Mutational analysis of a minibinder against FlgN

The target was the flagella synthesis protein FlgN from Liquorilactobacillus.

Target sequence: MQETEFQVQLKKFSRILKREKQFLIKDQAEELLALVAQKEQFVPLLQNYEGEISADTRQLLRQIKVQQVENTLLTQQAIGYQKMLMAAVKANLKNPAGTYSKNAEVFDTQRTAMIDREV

Starting binder sequence: SDKIEKILKKAKEKVEKSKTIEDPDEQEDLADEIKDLIDEGYDYFDDDDDDDDGFKDFIIYLIVVILLGIILLILLALYRKRKAAQ

In silico complex, binder last:
């Protein structure tokens, strides 16, 4: 593959990452699966490229790294939110009579337990 | 480079694993493993080798980050699919 072709592919991947960010922000998980297939096809392209890496190509690769790291952080935050929702559902046993504990109460209970731990 | 090759191999295995997991506990275990792989990648993401003609190490780092992102996207979609099915 020539370097100019590689640059075209890097620009396509950069657009995929921008769409991924939009789907993460808009909470469109089904659209993310379609992007996964496209991202997987890009992996061997990166892995097999052995041509020249000019300053322009390095800039494209750095931009891709920055955007991918940002998207990974957004994805981790979205997963963390889903984990919190599932934990709250389990703690309430689906339909508890009045959810008494809120974030402040849970936090207070944890602090009290630490203070009483070794008395 | 040997650490990066190990991380790359593990990342590829985890992509395959993520496609088949339905169990929430296994999904959580995989998310923890991805976090460990990210932490290992930080040791190799020093900022110093973006000027070399042998830019393969940077490209391998980039591939690893992309694969970890893919795994996290798959996990997020699985979490959402469970929620939608309820």
């Amino acid at each position: 593959m020539q370097e100019t072709e590689f640059q075209v592919q890097l620009k396509k991947f950069s657009r995929i990452l921008k769409r991924e960010k939009q789907f993460l922000i808009k909470d469109q998980a089904e659209e993310l699966l379609a992007l996964v297939a496209q991202k997987e096809q890009f992996v061997p392209l990166l892995q097999n490229y052995e041509g020249e890496i000019s300053a322009d190509t390095r800039q494209l690769l750095r931009q891709i790294k920055v955007q991918q790291v940002e998207n990974t952080l957004l994805t981790q935050q979205a997963i963390g939110y889903q984990k919190m929702l599932m934990a709250a559902v389990k703690a309430n046993l689906k339909n508890p009579a009045g959810t008494y504990s809120k974030n402040a109460e849970v936090f207070d209970t944890q602090r009290t337990a630490m203070i009483d731990r070794e008395v | 480079s040997d650490k990066i090759e190990k991380i790359l191999k593990k990342a590829k295995e985890k992509v395959e694993k993520s496609k088949t997991i339905e169990d929430p506990d296994e999904q959580e275990d995989l998310a923890d493993e991805i976090k460990d792989l990210i932490d290992e990648g930080y040791d190799y993401f020093d900022d110093d080798d973006d000027d070399d003609d042998g830019f393969k190490d940077f490209i391998i780092y980039l591939i690893v980050v992309i694969l970890l992102g893919i795994i996290l996207l798959i996990l997020l979609a699985l979490y959402r699919k469970r929620k939608a099915a309820q």

All structures and effects on binding described here were predicted by computation, and none was measured in an experiment.

The K19L/L73K mutant ranked far lower than the starting design, which remained the parent. Binder Leu73 had rested against target Glu20, Leu32, Val36 and Thr75, whereas the lysine paired with target Asp27 and lay against Ala78, with the binder docked differently. K19L removed a salt bridge to target Glu40. A charge may have been poorly suited to the partly hydrophobic site of the leucine, although the two mutations were not separated.

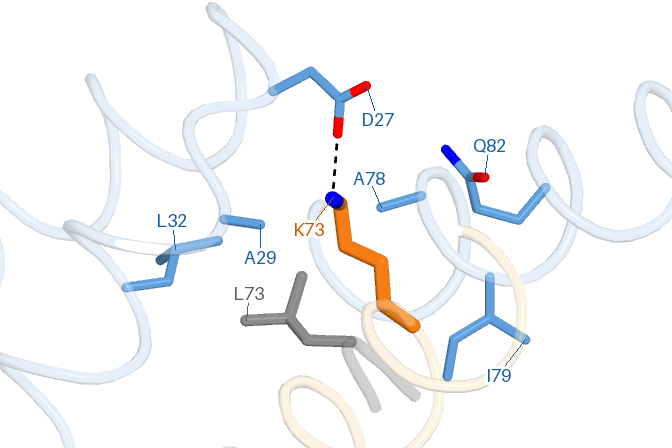
L73K near target Asp27, Leu32 and Ala78, with the old binder laid onto the new pose, the old side chain in gray, the new one in orange and target residues in blue. Throughout, dashed lines are the polar contacts of just the one model drawn; a bond that most other predictions lack is treated as absent in the text.

K12Q/G69Y was predicted to bind more weakly than the parent and was dropped. Binder Gly69 had only grazed target Gln68 and Thr72, and the tyrosine packed against both. However, binder Leu72 lost contact with target Thr75 and Gln76, and K12Q removed a hydrogen bond to target Gln47. The ring may have filled the gap at the expense of neighboring packing.

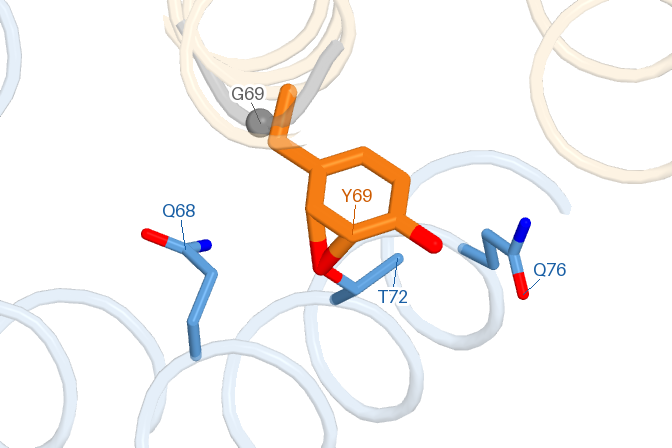
G69Y beside target Gln68, Thr72 and Gln76.

D50T/F55A left the ranking essentially unchanged, and the parent was retained. In the binder loop, Thr50 kept a backbone hydrogen bond to target Arg58 but gave up the salt bridge to Arg62. Binder Phe55 had touched target Ile53, Arg58 and Leu61, while alanine reached only Ile53. These lost contacts appeared dispensable.

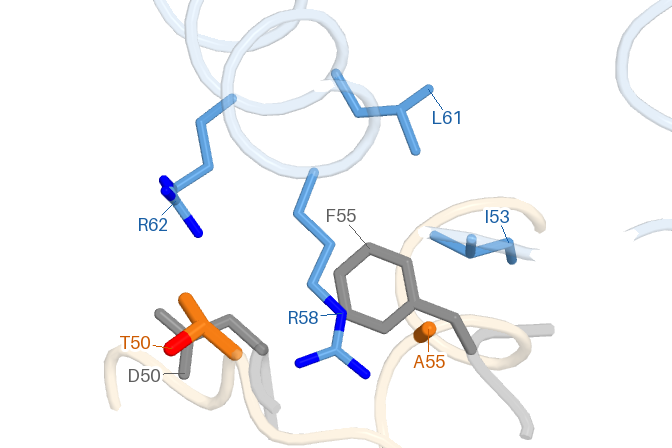
F55A and D50T with target Ile53, Arg58, Leu61 and Arg62.

The I70K/L73Y mutant came out about level with the parent and was not kept. Binder position 70 exchanged packing against target Lys39 and Glu40 for a salt bridge to Glu40 and contact with Val36. Binder Tyr73 kept the leucine's partners, reached target Leu24 and Leu33, and hydrogen-bonded to Glu20 and Thr75. Losses elsewhere, including the salt bridge from binder Lys19 to target Glu40, may have offset these gains.

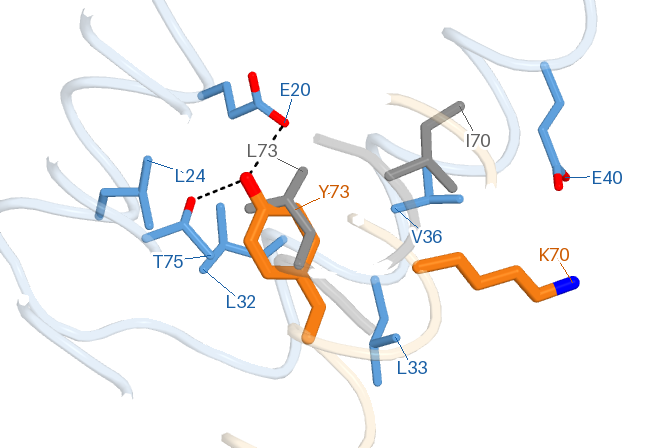
L73Y and I70K among target Glu20, Leu32, Val36, Glu40 and Thr75.

With F45Q/R80F, predicted binding was little changed, so the parent stood. Gln45, in the binder's second helix, lay against target Lys65 as the phenylalanine had. Binder Phe80 could not form the arginine's salt bridge to target Asp27, but it still touched Asp27 and Ala29 and added Gln82, suggesting that the charge was not essential.

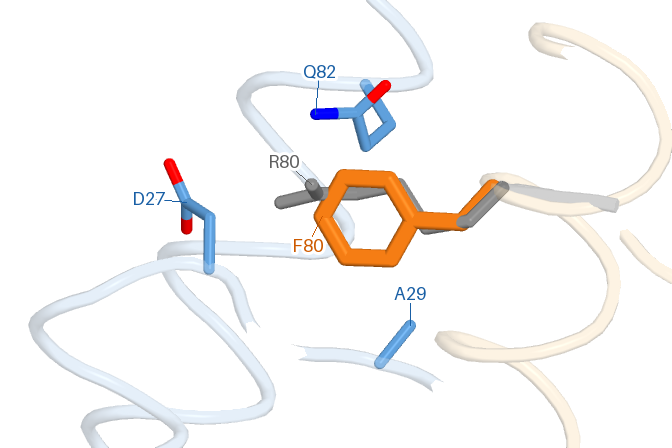
R80F near target Asp27, Ala29 and Gln82, with the old binder superposed on the new pose.

L62Y/Y79F ranked alongside the parent and was set aside. Binder Leu62 had contacted target Leu46, Ile64 and Lys65, and binder Tyr79 had contacted target Ile79, Gln82 and Lys83. Neither replacement engaged the target consistently, and binder Phe58 and Ile66 also lost some packing. The contacts did not explain why these losses cost so little.

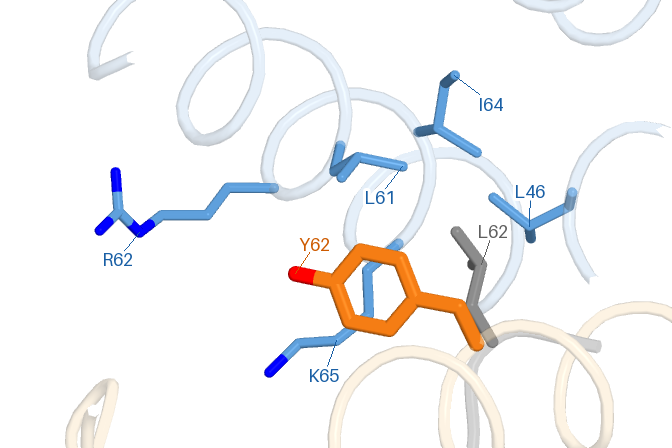
L62Y with target Leu46, Ile64 and Lys65.

A77Q/Y79V came out behind in the prediction and was discarded. Binder Ala77 had sat against target Leu33, but the mutant adopted another pose, in which Gln77 hydrogen-bonded to target Asp27 and touched Gln82. Binder Val79 met target Met86 in place of the tyrosine's partners. A longer, polar side chain may not have fitted beside target Leu33, though loss of the aromatic ring could also have been responsible.

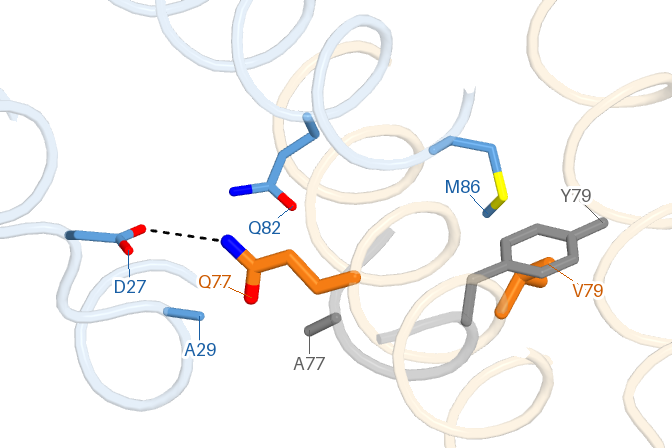
A77Q and Y79V near target Asp27, Gln82 and Met86, with the old binder overlaid on the new pose.

L76V/R80H made no appreciable difference to the ranking and was not adopted. The shorter Val76 of the binder retained target Ile79 but no longer reached Thr75 or Ala78. Binder His80 stayed against target Ala29 and replaced the salt bridge to Asp27 with a hydrogen bond. Both positions seemed to tolerate a modest loss of reach.

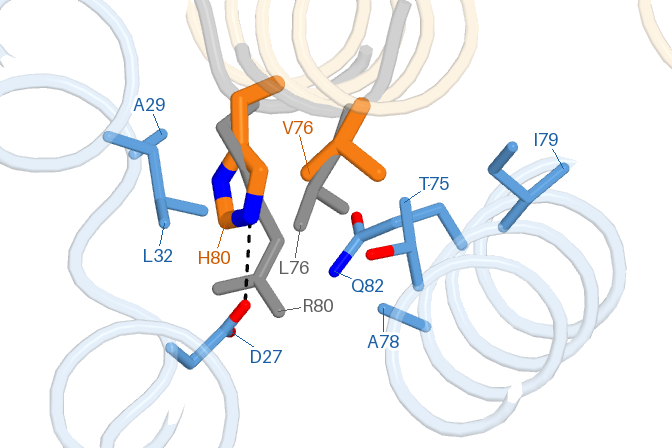
L76V and R80H with target Asp27, Ala29, Thr75, Ala78 and Ile79.

The K35F/F58W mutant was predicted to bind more tightly and became the parent. Lys35, in the binder's second helix, had made no lasting contact, whereas phenylalanine packed against target Gln76 and Ile79, with binder Leu72 giving up its contact to Gln76. Binder Trp58 kept the phenylalanine's partners, target Leu61, Arg62 and Lys65. Either ring could have buried more nonpolar surface, and the gain could not be assigned to one mutation.

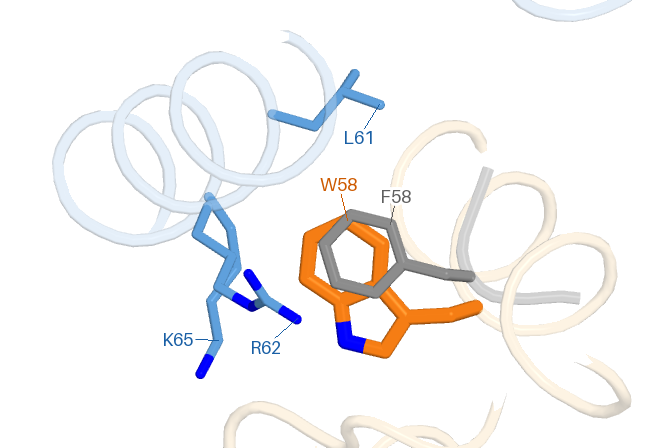
F58W against target Leu61, Arg62 and Lys65.

W58M/I66Y was predicted to destabilize the complex severely, and the parent was kept. Binder Met58 only brushed target Lys65, forfeiting the tryptophan's packing. Binder Ile66 had contacted target Phe13 and Gln68; the tyrosine left Phe13 and extended among polar target residues, hydrogen-bonding to Glu20 and Thr75. The new bonds apparently could not make up for the hydrophobic packing lost at these positions.

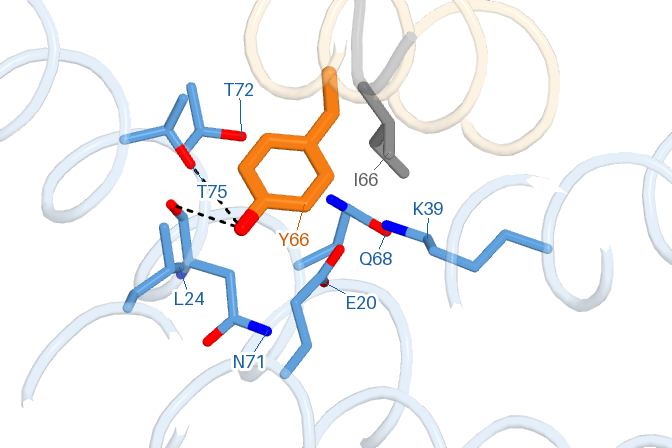
I66Y among target Glu20, Lys39, Gln68 and Thr75, with the old binder laid onto the new pose.

For V15F/F55L, the prediction was about the same as for the parent, which stayed in place. Binder Phe15 lay against target Glu40, which valine had scarcely reached, while the salt bridge from binder Lys19 to that residue disappeared. Binder Leu55 held target Ile53 but not Arg58 or Leu61. As with alanine earlier, a ring at position 55 appeared unnecessary.

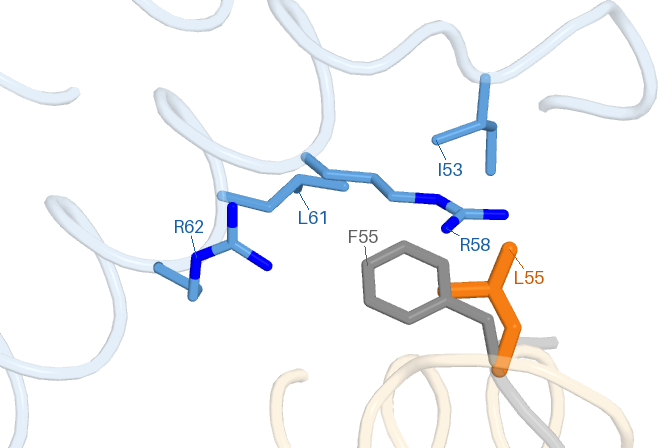
F55L beside target Ile53, Arg58 and Leu61.

E28K/L73R ranked lower and was not carried forward. Binder position 28 touched target Lys83 with either charge. Binder Arg73 left the leucine's site around target Leu32 and Val36 to form a salt bridge with Glu40, and the binder shifted. The resemblance to L73K suggested that a positive charge here drew the side chain toward an acidic partner and away from its packing.

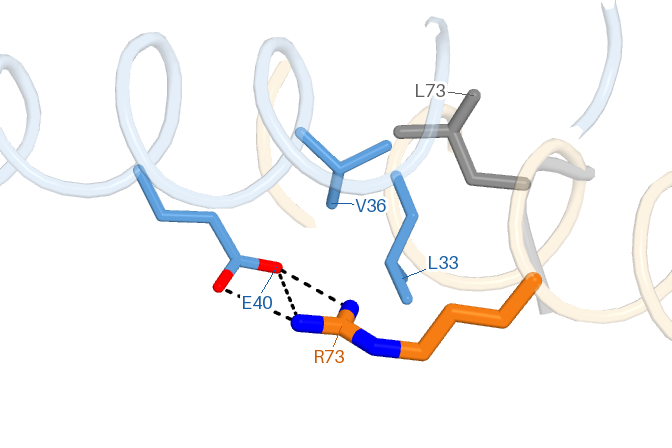
L73R near target Leu33, Val36 and Glu40, with the old binder superposed on the new pose.

G69Q/Y79F came out ahead in the prediction and replaced the parent. Where glycine had made little contact, binder Gln69 hydrogen-bonded to target Glu20, Lys39, Gln68 and Thr75 and rested on Thr72. Binder Phe79 kept contact with target Gln82. A flexible amide that both donates and accepts hydrogen bonds plausibly suited this polar patch better than the bulky tyrosine tried earlier, although G69Q was never examined alone.

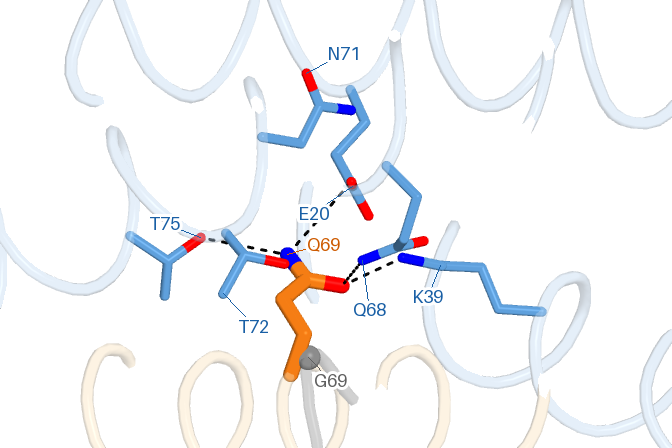
G69Q among target Glu20, Lys39, Gln68, Thr72 and Thr75.

The L62V/L67I mutant was on a par with its parent in the ranking and was not retained. Binder Val62 kept target Lys65 but lost Leu46, and binder Ile67 touched target Val43 as leucine had. The hydrogen bond from binder Lys12 to target Gln47 also vanished, suggesting that it contributed little.

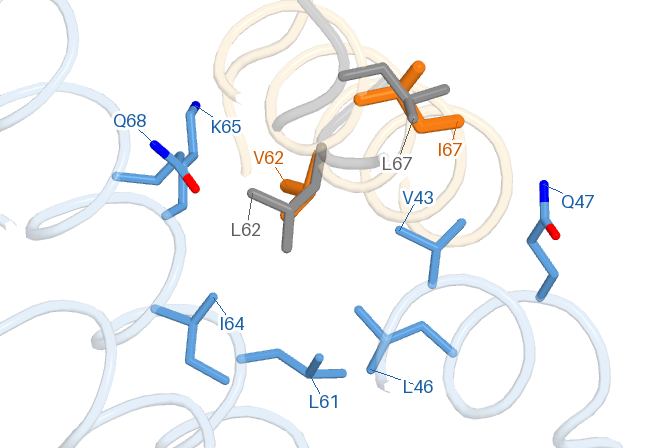
L62V and L67I with target Val43, Leu46 and Lys65.

L73K/I74M was predicted to bind far more weakly and was rejected. Binder Lys73 kept target Val36 but lost Leu32 and Thr75, pairing with Glu40 as the pose moved. Binder Met74 lost the isoleucine's contact with target Val36. Every mutant with a positive charge at position 73 had thus moved and ranked lower, which implicated that charge, though each carried a second mutation.

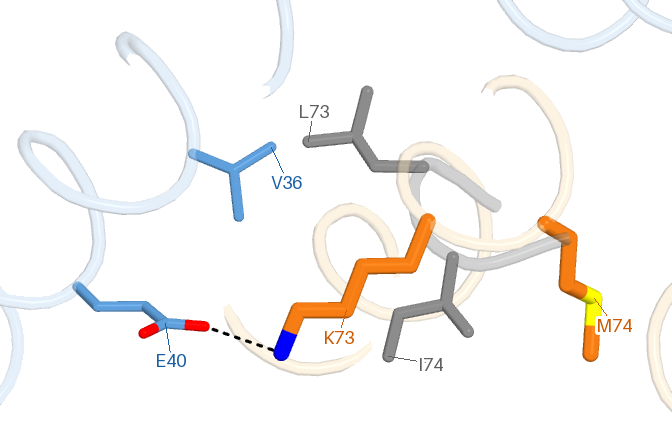
L73K and I74M near target Val36 and Glu40, with the old binder overlaid on the new pose.

V15Y/K83V was predicted to stabilize the complex, and both mutations were kept. Tyr15, in the binder's first helix, hydrogen-bonded to target Glu40, which valine had only skimmed. That glutamate lost its salt bridge to binder Lys19 but also its proximity to the like-charged binder Glu16. Binder Lys83 had hardly engaged the target, whereas valine packed against target Leu85 and Met86, and binder Gln86 gained contact with target Val89. The hydrogen bond, the added nonpolar packing or both may have produced the gain.

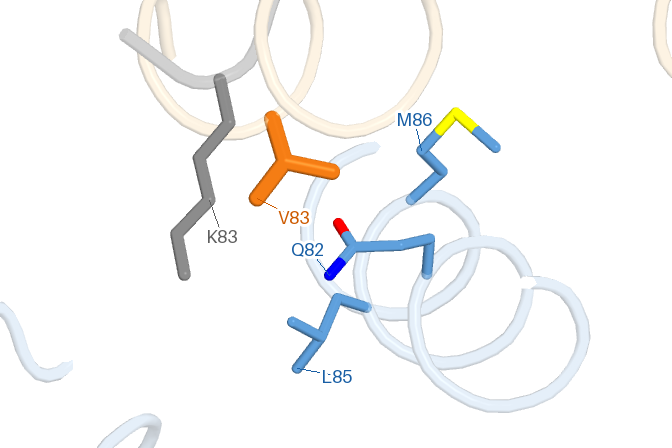
K83V beside target Gln82, Leu85 and Met86.

V64I/R80K ranked about equally with the parent, which was retained. Binder position 64 made no persistent target contact with either side chain. Binder Lys80 preserved the salt bridge to target Asp27 and the contacts with Ala29 and Gln82, consistent with a conservative exchange.

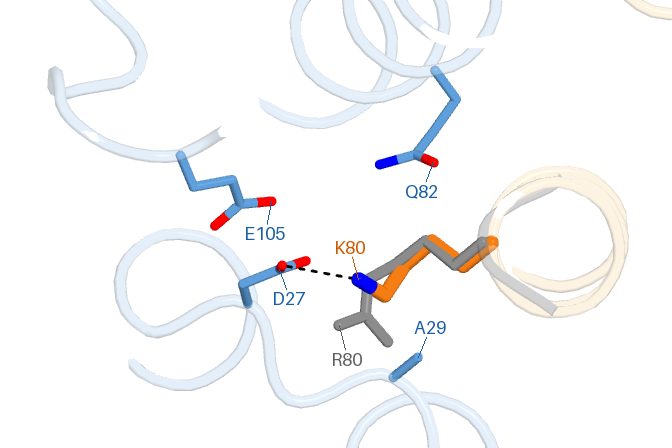
R80K with target Asp27, Ala29 and Gln82.

The best design overall carried V15Y/K35F/F58W/G69Q/Y79F/K83V. It ranked far higher than the starting design, and its interface was predicted with confidence.

Final binder sequence: SDKIEKILKKAKEKYEKSKTIEDPDEQEDLADEIFDLIDEGYDYFDDDDDDDDGFKDWIIYLIVVILLQIILLILLALFRKRVAAQ

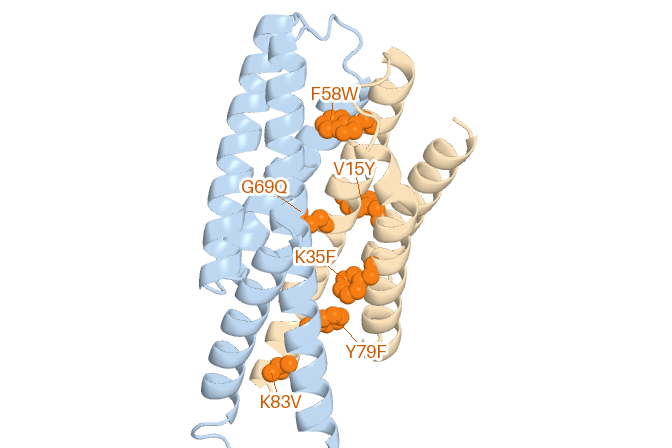
The final complex, with the target in pale blue, the binder in pale orange and side chains that differ from the start as orange spheres.

Taken together, the predictions favored a long, mostly hydrophobic third helix laid along the helices of FlgN. Binder Trp58 covered target Leu61, Arg62 and Lys65, binder Ile66 met target Phe13 and Phe42, and binder Leu73, Ile74 and Ala77 lined the target patch of Leu32, Leu33 and Val36. Within this face, the preferred design placed a glutamine at position 69 to hydrogen-bond with target Glu20, Lys39, Gln68 and Thr75. Around it were an aromatic ring at binder position 35 against target Gln76 and Ile79, another at 79, a small hydrophobic residue at 83 against target Leu85 and Met86, and a tyrosine at 15 reaching target Glu40. Because mutations came in pairs, these individual preferences remained inferences.

The predictions most consistently disfavored lysine or arginine at binder position 73, where leucine or the uncharged tyrosine was accommodated. They also disfavored mutants that combined methionine at 58 with tyrosine at 66, glutamine at 12 with tyrosine at 69, or glutamine at 77 with valine at 79. Binder positions 55, 62 and 80 accepted several side chains with little effect. Individual salt bridges could often be spared, and new polar contacts did not improve predicted binding when they came at the cost of the central hydrophobic packing.